# Designing an antibody Fv against a DUF1653 domain-containing protein

The target is a DUF1653 domain-containing protein.

Target sequence: MKELKAGQRYRHFRTQNTYIILGIGHHTETVEKLVIYQGEYEDPKFGVHPIWARPYEMFIEDVEVEGEPVERFTLIQDIV

Starting Fv, numbered sequentially along each chain: VH: EVQLQQSGAELVRPGSSVKISCKGSGYTSTDVLVNWVKQRPGQGLEWIGQILPNNGRTNYNGKFKGKATLTADKSSSTAYMQLSSLTSEDSAVYFCASRPLGTAPYMYFWGQGTSVTVSS VL: DIVLTQSPASLTVSLGQRATISCRASESLIDEGSDNLHWYQQKPGQPPKLLIYRASNLQSGIPARFSGSGSRTDFTLTINPVEADDVATYYCQQLLSFPFTFGGGTKLEIK

Computed backbone of the complex, before any changes:
Amino acid sequence: MKELKAGQRYRHFRTQNTYIILGIGHHTETVEKLVIYQGEYEDPKFGVHPIWARPYEMFIEDVEVEGEPVERFTLIQDIV
Amino acid sequence: EVQLQQSGAELVRPGSSVKISCKGSGYTSTDVLVNWVKQRPGQGLEWIGQILPNNGRTNYNGKFKGKATLTADKSSSTAYMQLSSLTSEDSAVYFCASRPLGTAPYMYFWGQGTSVTVSS
Amino acid sequence: DIVLTQSPASLTVSLGQRATISCRASESLIDEGSDNLHWYQQKPGQPPKLLIYRASNLQSGIPARFSGSGSRTDFTLTINPVEADDVATYYCQQLLSFPFTFGGGTKLEIK
């Protein structure tokens, strides 16, 4: 099981864009565990390097690609 | 400015193979994702697959597995698609479309298309 | 596979009138707060040209008479007013899930 730490860089399986983990949070109403992460891309709607919140389990899960499990986000650069 | 130049038209025999190229220039990023799209005469568009030249990672539309093979040469900024065991169903215009990483996931630059004609 | 169903397959309108093209997805296209549905124009002998990204956002350099609407599974491209330069085939495309897929296309003609 991967452990998410602030400063790690991940790559999305489909778009191949990269993201930096900012931290782990919790939704104030539901207590749902969230990954707070920042895209390393420019978006006309959401701006330069947008910040996202995604459910922790969804971030770390595998997705099915061509019948095989693939990590939704793959660690490409760990913290020093 | 980004420009994609595809190789010229191909007239080939059934059962043979063909390899078409897509050469990019003007990239401001070293990481580029290249997609391939098929369009038969008078018909719609079909996504074939994509390749990330930096590490050779590919994703294929299952319909084209065994038909299309995607490769790339990062040093020449050129992506390739080989079509094997050609039949008349493979006669089409083939487009490459590239997206520099670090851009929005819908921002593709398109090549001019390569016509492949399979005739007996 | 996500199926995109476009309607109509062909459309004939008069200059200056409104053209409306529908694209229906077999499942929701939302991810990261946006619909992953994009509209293209294609003229003979040319590659597709992006008109609308993420359902409703006008691409730079595209005239404001093009607009997109809809969300989740039901999307519409509107051309108003239609001009002679708009004679083309229009496609929707989803970039949410492999394999990426296109709608079947809508040919726009001027009567």

All structures here are modeled, so every effect on binding is a prediction and not a measurement.

## The heavy-chain loops

What happens when the starting design takes heavy-chain L33N/G102L? The calculation disfavors the pair, and the start remains the current lead. L33, in CDR-H1, only grazes target R14, T15 and Q16, while G102, in CDR-H3, uses its backbone to hydrogen-bond with target N17 and E42. Leucine might crowd that close approach, but the variant has no reliable pose in which to check.

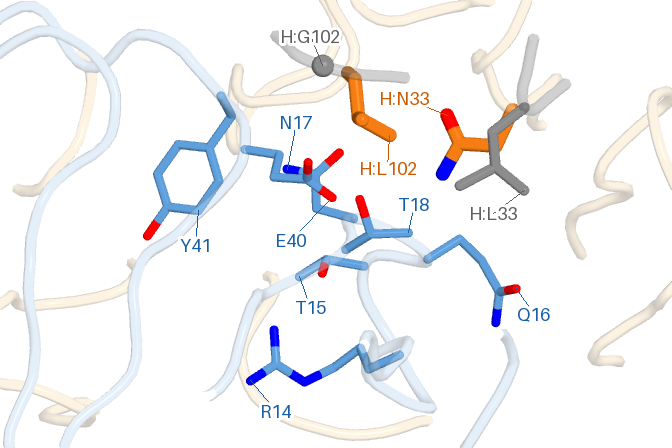
Heavy-chain L33N/G102L laid onto the earlier pose near target R14 through N17, with old side chains gray, new ones orange and target residues blue. Only one of the repeated predictions is pictured each time, with dashes for its possible hydrogen bonds; only those that persist from model to model count as bonds in the text.

How does heavy-chain N59Y/L101I fare together with light-chain L95D? This variant is favored and becomes the current lead. In CDR-H2, N59 hardly reaches target V65, whereas the tyrosine ring rests against it. I101 lies against target Q16 as leucine did, and light-chain D95 keeps the backbone hydrogen bond to target R14. Light-chain E32 gains contacts with target Y19 and Y37, though heavy-chain G102 and T103 lose their bonds to target E42 and N17, respectively. Covering the nonpolar valine is a plausible benefit, but the mutations share the credit.

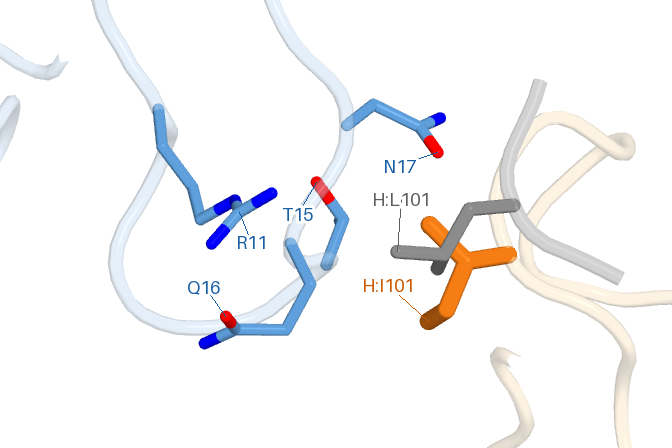
Heavy-chain L101I beside target T15, Q16 and N17.

What does heavy-chain R99Y/I101E do in CDR-H3? The calculation sees little difference, and the lead stands. R99's hydrogen bond to the target T15 backbone disappears, as do I101's packing on target Q16 and G102's bond to target N17. Neither new side chain finds a steady partner, so the contacts do not explain why the variant holds its ground.

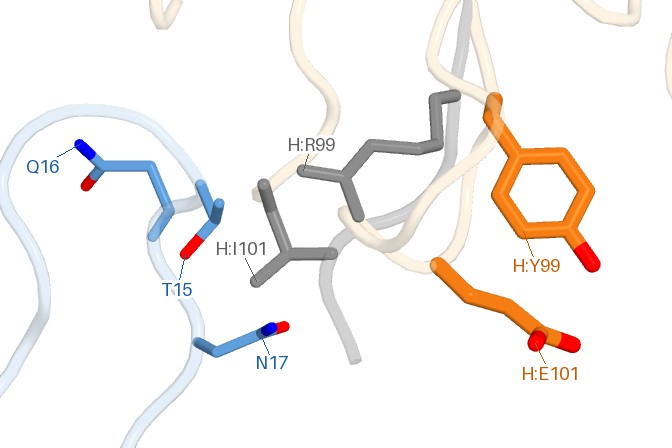
Heavy-chain R99Y/I101E near target T15, Q16 and N17.

What if heavy-chain Y59F removes the tyrosine's hydroxyl? The result is essentially a tie, and Y59 stays. Phenylalanine covers target V65 as tyrosine does, while elsewhere heavy-chain D31 gains a salt bridge to target R11. This single mutation suggests that the ring matters more than the hydroxyl.

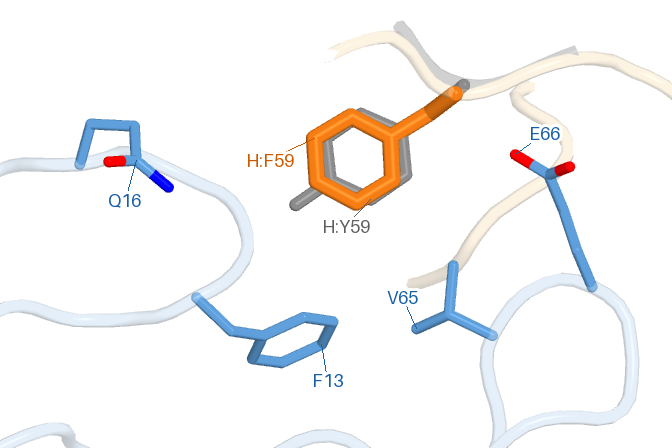
Heavy-chain Y59F with target F13, V65 and E66.

Where does heavy-chain L33Y/Y59D/G102R leave the design? It is disfavored by the calculation and set aside. Y33 remains at the fringe of the interface. D59 gives up the packing on target V65 and brings a negative charge near target E66, and R102 lacks glycine's backbone bond to target N17. Other contacts with target T15, Q16 and P44 also go, despite a new bond from heavy-chain R57 to the target F13 backbone. Any of the mutations could contribute.

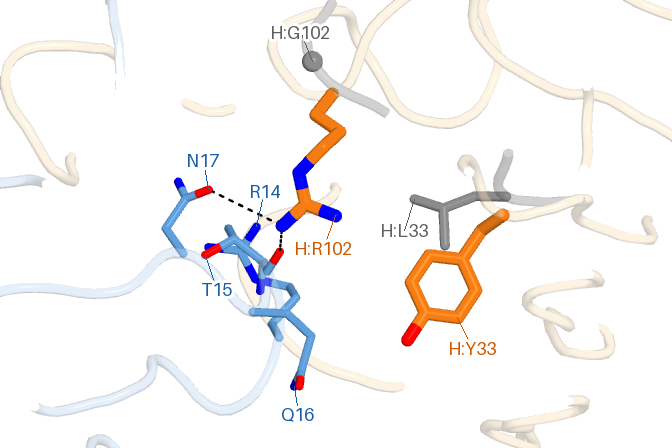
Heavy-chain L33Y/G102R near target R14 through N17, with the old binder laid onto the new pose.

What about heavy-chain T58G/I101F/Y106V? The calculation is indifferent, so the lead is unchanged. Position 58 only brushes target E66 with either residue. F101 loses the contact with target Q16 and V106 the one with target P44, which light-chain Y53 also leaves. Heavy-chain T103 newly meets target Y41. Either that compensates, or the lost contacts contribute little.

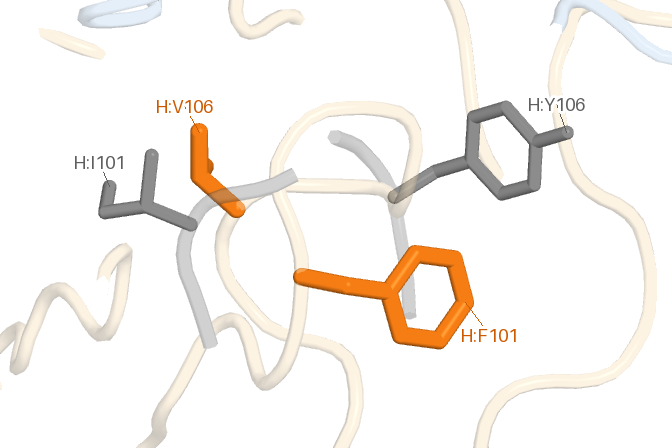
Heavy-chain I101F/Y106V, with the old binder laid onto the new pose and no target residue close enough to draw.

## CDR-L1, CDR-H3 and their neighbors

How does the design respond to heavy-chain L52R with light-chain E32L/S34G/F98W? The calculation disfavors this variant, and it is dropped. In the lead, light-chain E32 hydrogen-bonds to target Y19, Y37 and Y41, lies against target W52 and forms a salt bridge with target R54. Leucine cannot supply those polar bonds, which makes it a suspect. However, heavy-chain L52 on target Q16 and light-chain F98 on target F13, R14 and V65 also change, as does the peripheral S34. With no trustworthy pose, the cause remains open.

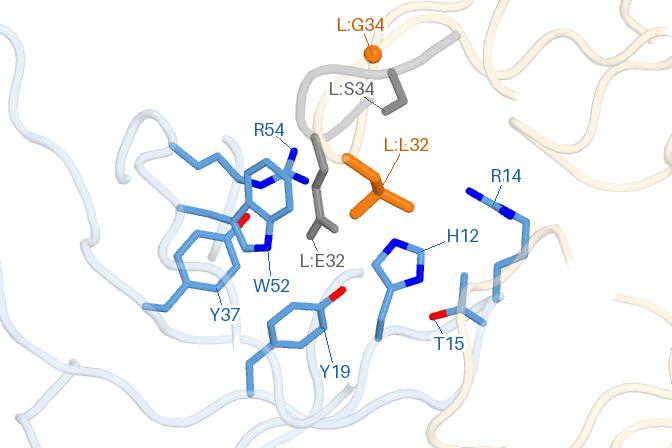
Light-chain E32L/S34G with target Y19, Y37, W52 and R54.

What comes of heavy-chain P105Y alone? It is favored by the calculation and carried forward as the current lead. This CDR-H3 proline sits against target T15, while tyrosine reaches target P44 instead. Aromatic rings often pack well on proline, and that pairing may account for the gain, although removing proline also frees the loop's backbone.

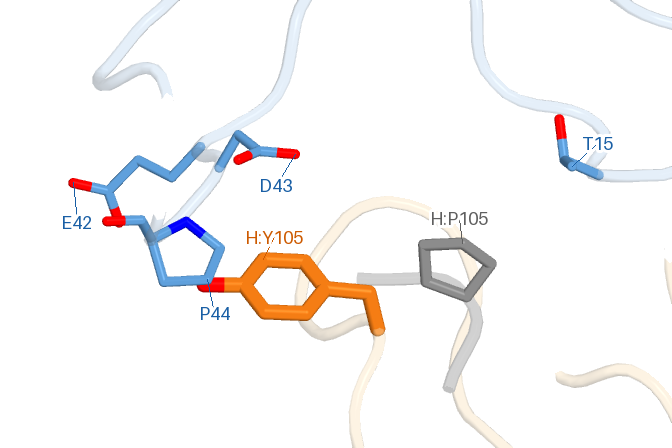
Heavy-chain P105Y with target T15, E42, D43 and P44.

## The light-chain loops and CDR-H2

How does heavy-chain Y59Q perform alongside light-chain L96F? The pair is disfavored, leaving the lead in place. Q59 still touches target V65, and F96, in CDR-L3, retains the backbone bond to target R14. The hydrogen bond to target E66 shifts from the backbone of heavy-chain Y60 to that of G62. A flexible, polar glutamine may cover valine less well than a ring, but neither mutation is isolated here.

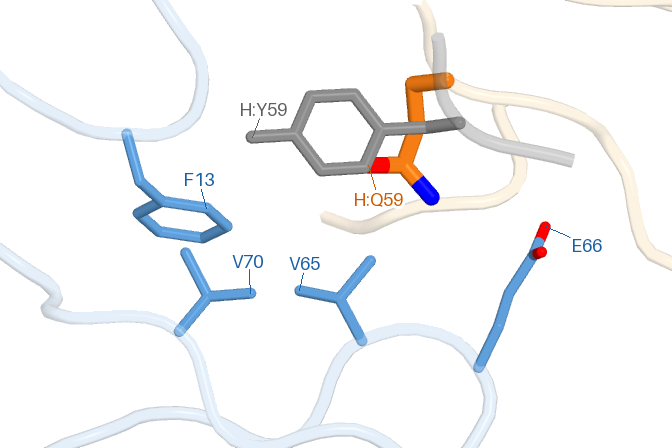
Heavy-chain Y59Q near target F13, V65, E66 and V70.

What follows from light-chain R54N/F100W? The calculation disfavors it, and both original residues stay. Light-chain R54, in CDR-L2, forms a salt bridge with target D43 that the shorter, neutral asparagine cannot make. F100 lies against target R14, whereas the bulkier tryptophan makes no lasting contact. Either loss could explain the decline.

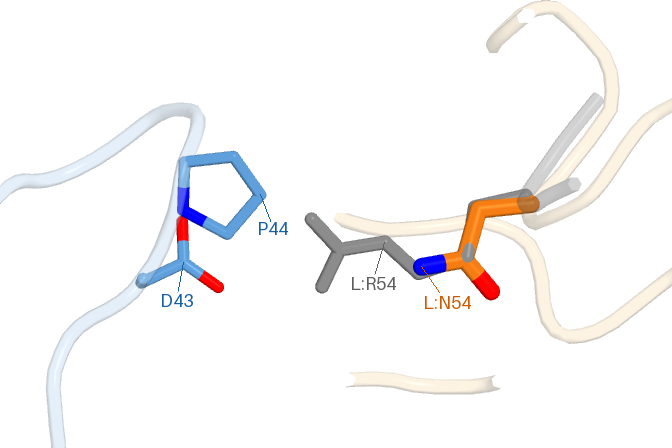
Light-chain R54N beside target D43 and P44.

What does light-chain L96W do by itself? It comes out about even and is not adopted at this step. The hydrogen bond to target R14 comes from the backbone, so tryptophan preserves it, and light-chain E32 adds a bond to target W52. That such a large ring is tolerated also points, tentatively, toward Q59 as the trouble in the Y59Q/L96F variant.

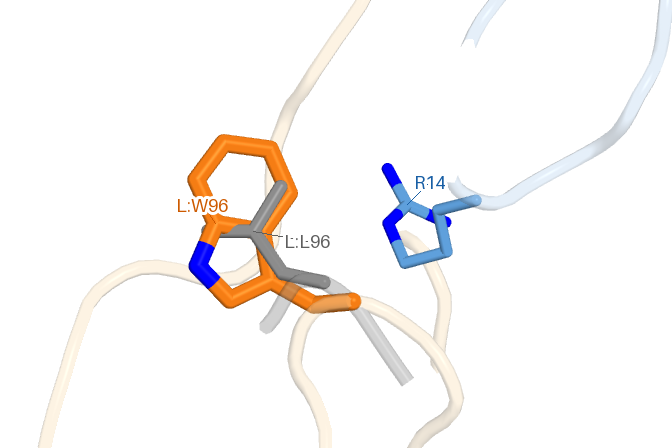
Light-chain L96W next to target R14.

How does CDR-L3 respond to light-chain F98Q/F100Q? The calculation strongly disfavors this pair, so the lead keeps its phenylalanines. F98 nestles against target F13, R14 and V65, and F100 also meets R14. Q98 merely skims V65, and Q100 has no steady partner. Flat, nonpolar rings suit phenylalanine, valine and the long stem of arginine, and glutamine probably cannot replace that surface.

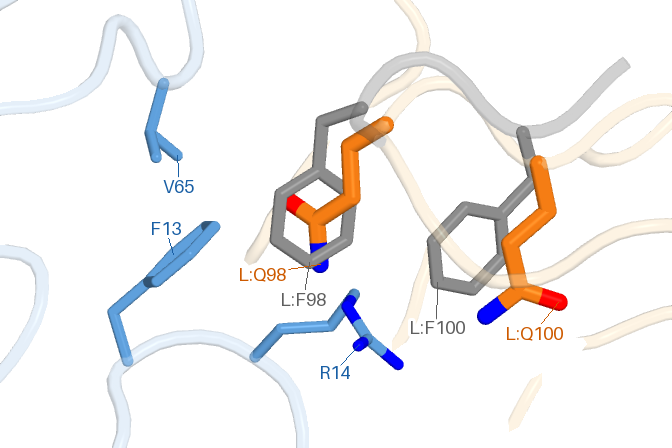
Light-chain F98Q/F100Q with target F13, R14 and V65.

## CDR-H3 and the surface around target V65

What is the effect of heavy-chain R99S? It is disfavored by the calculation, and R99 is retained. In this lead the arginine only grazes target T15, and serine makes no steady contact. New contacts even appear with target F13, T15 and W52, so the interface does not explain the result. Since tyrosine was tolerated here in combination with I101E, a large side chain may help support CDR-H3.

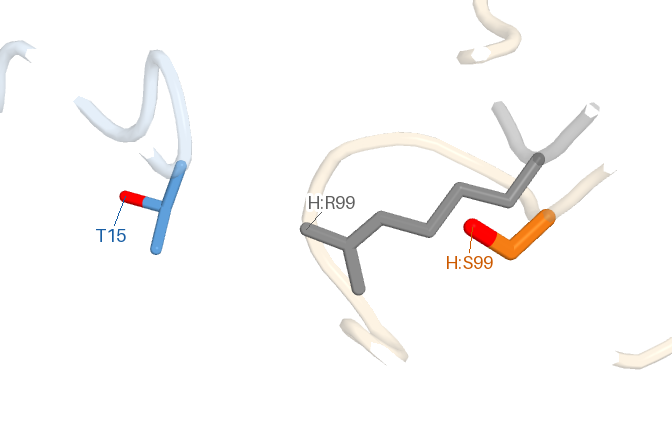
Heavy-chain R99S near target T15.

And heavy-chain Y59T with light-chain F98N? This variant is heavily disfavored and goes no further. Both rings that rest on target V65 give way to small polar side chains, and F98 is also the partner of target F13 and R14. No dependable pose emerges, so lost packing is an inference, though it agrees with the large decline for F98Q/F100Q.

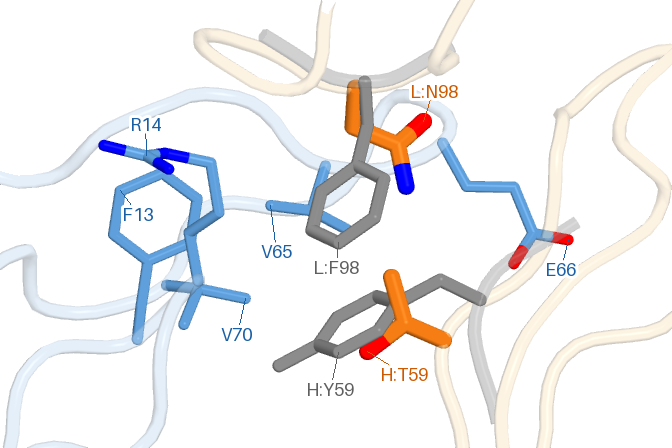
Heavy-chain Y59T and light-chain F98N near target F13, R14, V65 and E66.

## The loops around target R14 and P44

What happens with light-chain D31F/N36D in CDR-L1? The calculation favors it, making it the current lead. D31 forms salt bridges with target R14 and R54, whereas F31 settles against target H12 and T15. Position 36 goes from a glancing contact with R14 to a salt bridge. Light-chain E32 loses its bonds to target Y37 and R54. The pair may work because R14 keeps an acidic partner while position 31 adds packing, but neither mutation is tested alone.

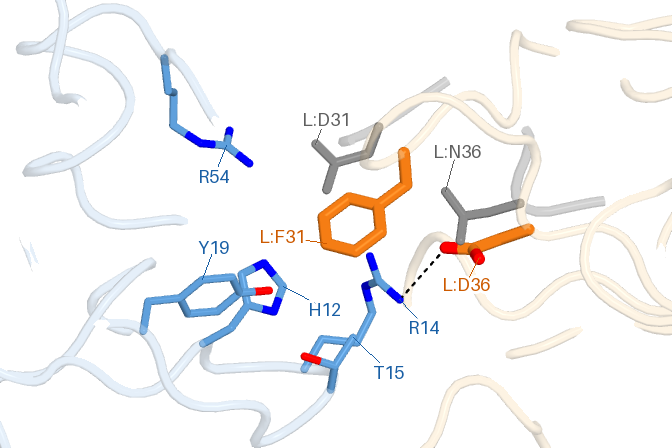
Light-chain D31F/N36D with target H12, R14, T15 and R54.

How does heavy-chain S29F/Y106V combine with light-chain N57M/L96W? The set is favored by the calculation and becomes the current lead. Light-chain position 57 moves from target P44 to K45, where methionine can lie along the lysine's nonpolar stem. W96 keeps the backbone bond to target R14, and heavy-chain F29 and V106 have no steady target contact. Heavy-chain T103 regains its bond to target N17 and Y105 meets target E42, while heavy-chain R99 loses a bond to target T15 and light-chain F100 leaves R14. L96W was neutral alone in an earlier lead, and the gain cannot be assigned to any one mutation.

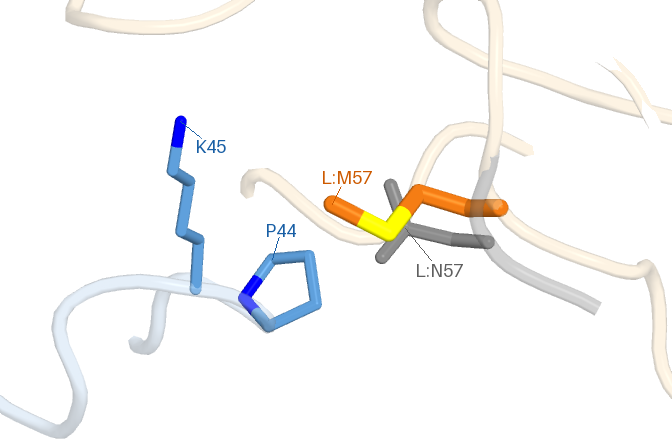
Light-chain N57M beside target P44 and K45.

## The interface as a whole

This last lead is the best design overall, strongly favored over the start and with a confidently predicted interface. It carries heavy-chain S29F/N59Y/L101I/P105Y/Y106V and light-chain D31F/N36D/N57M/L95D/L96W.

Final Fv: VH: EVQLQQSGAELVRPGSSVKISCKGSGYTFTDVLVNWVKQRPGQGLEWIGQILPNNGRTYYNGKFKGKATLTADKSSSTAYMQLSSLTSEDSAVYFCASRPIGTAYVMYFWGQGTSVTVSS VL: DIVLTQSPASLTVSLGQRATISCRASESLIFEGSDDLHWYQQKPGQPPKLLIYRASMLQSGIPARFSGSGSRTDFTLTINPVEADDVATYYCQQDWSFPFTFGGGTKLEIK

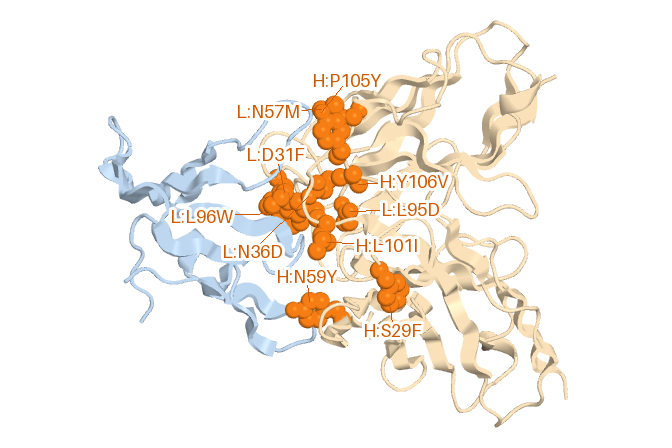
The final complex, with the target pale blue, the binder pale orange and side chains that differ from the start as orange spheres.

What, then, does this target want from a binder? The predictions favor aromatic cover for target F13, R14 and V65, supplied by light-chain F98 and, on V65, by tyrosine or phenylalanine at heavy-chain 59. They also favor tyrosine at heavy-chain 105 against target P44, and light-chain F31 on target H12 and T15 paired with acidic D36 at R14. That arginine also bonds to the backbone of light-chain 95 and 96, where there is some freedom in the side chains.

Around this core, the favored designs keep light-chain E32 among target Y19, Y41 and W52, light-chain R54 opposite target D43, and heavy-chain K65 opposite target E66. They also keep glycine at heavy-chain 102, next to target N17, and arginine at heavy-chain 99, where serine is disfavored.

The predictions weigh most heavily against variants that replace light-chain F98 and a neighboring ring with polar residues. Larger residues at heavy-chain 102, nonaromatic replacements for heavy-chain Y59, and loss of the charge at light-chain 32 or 54 are also best avoided, though that evidence comes only from combined mutations.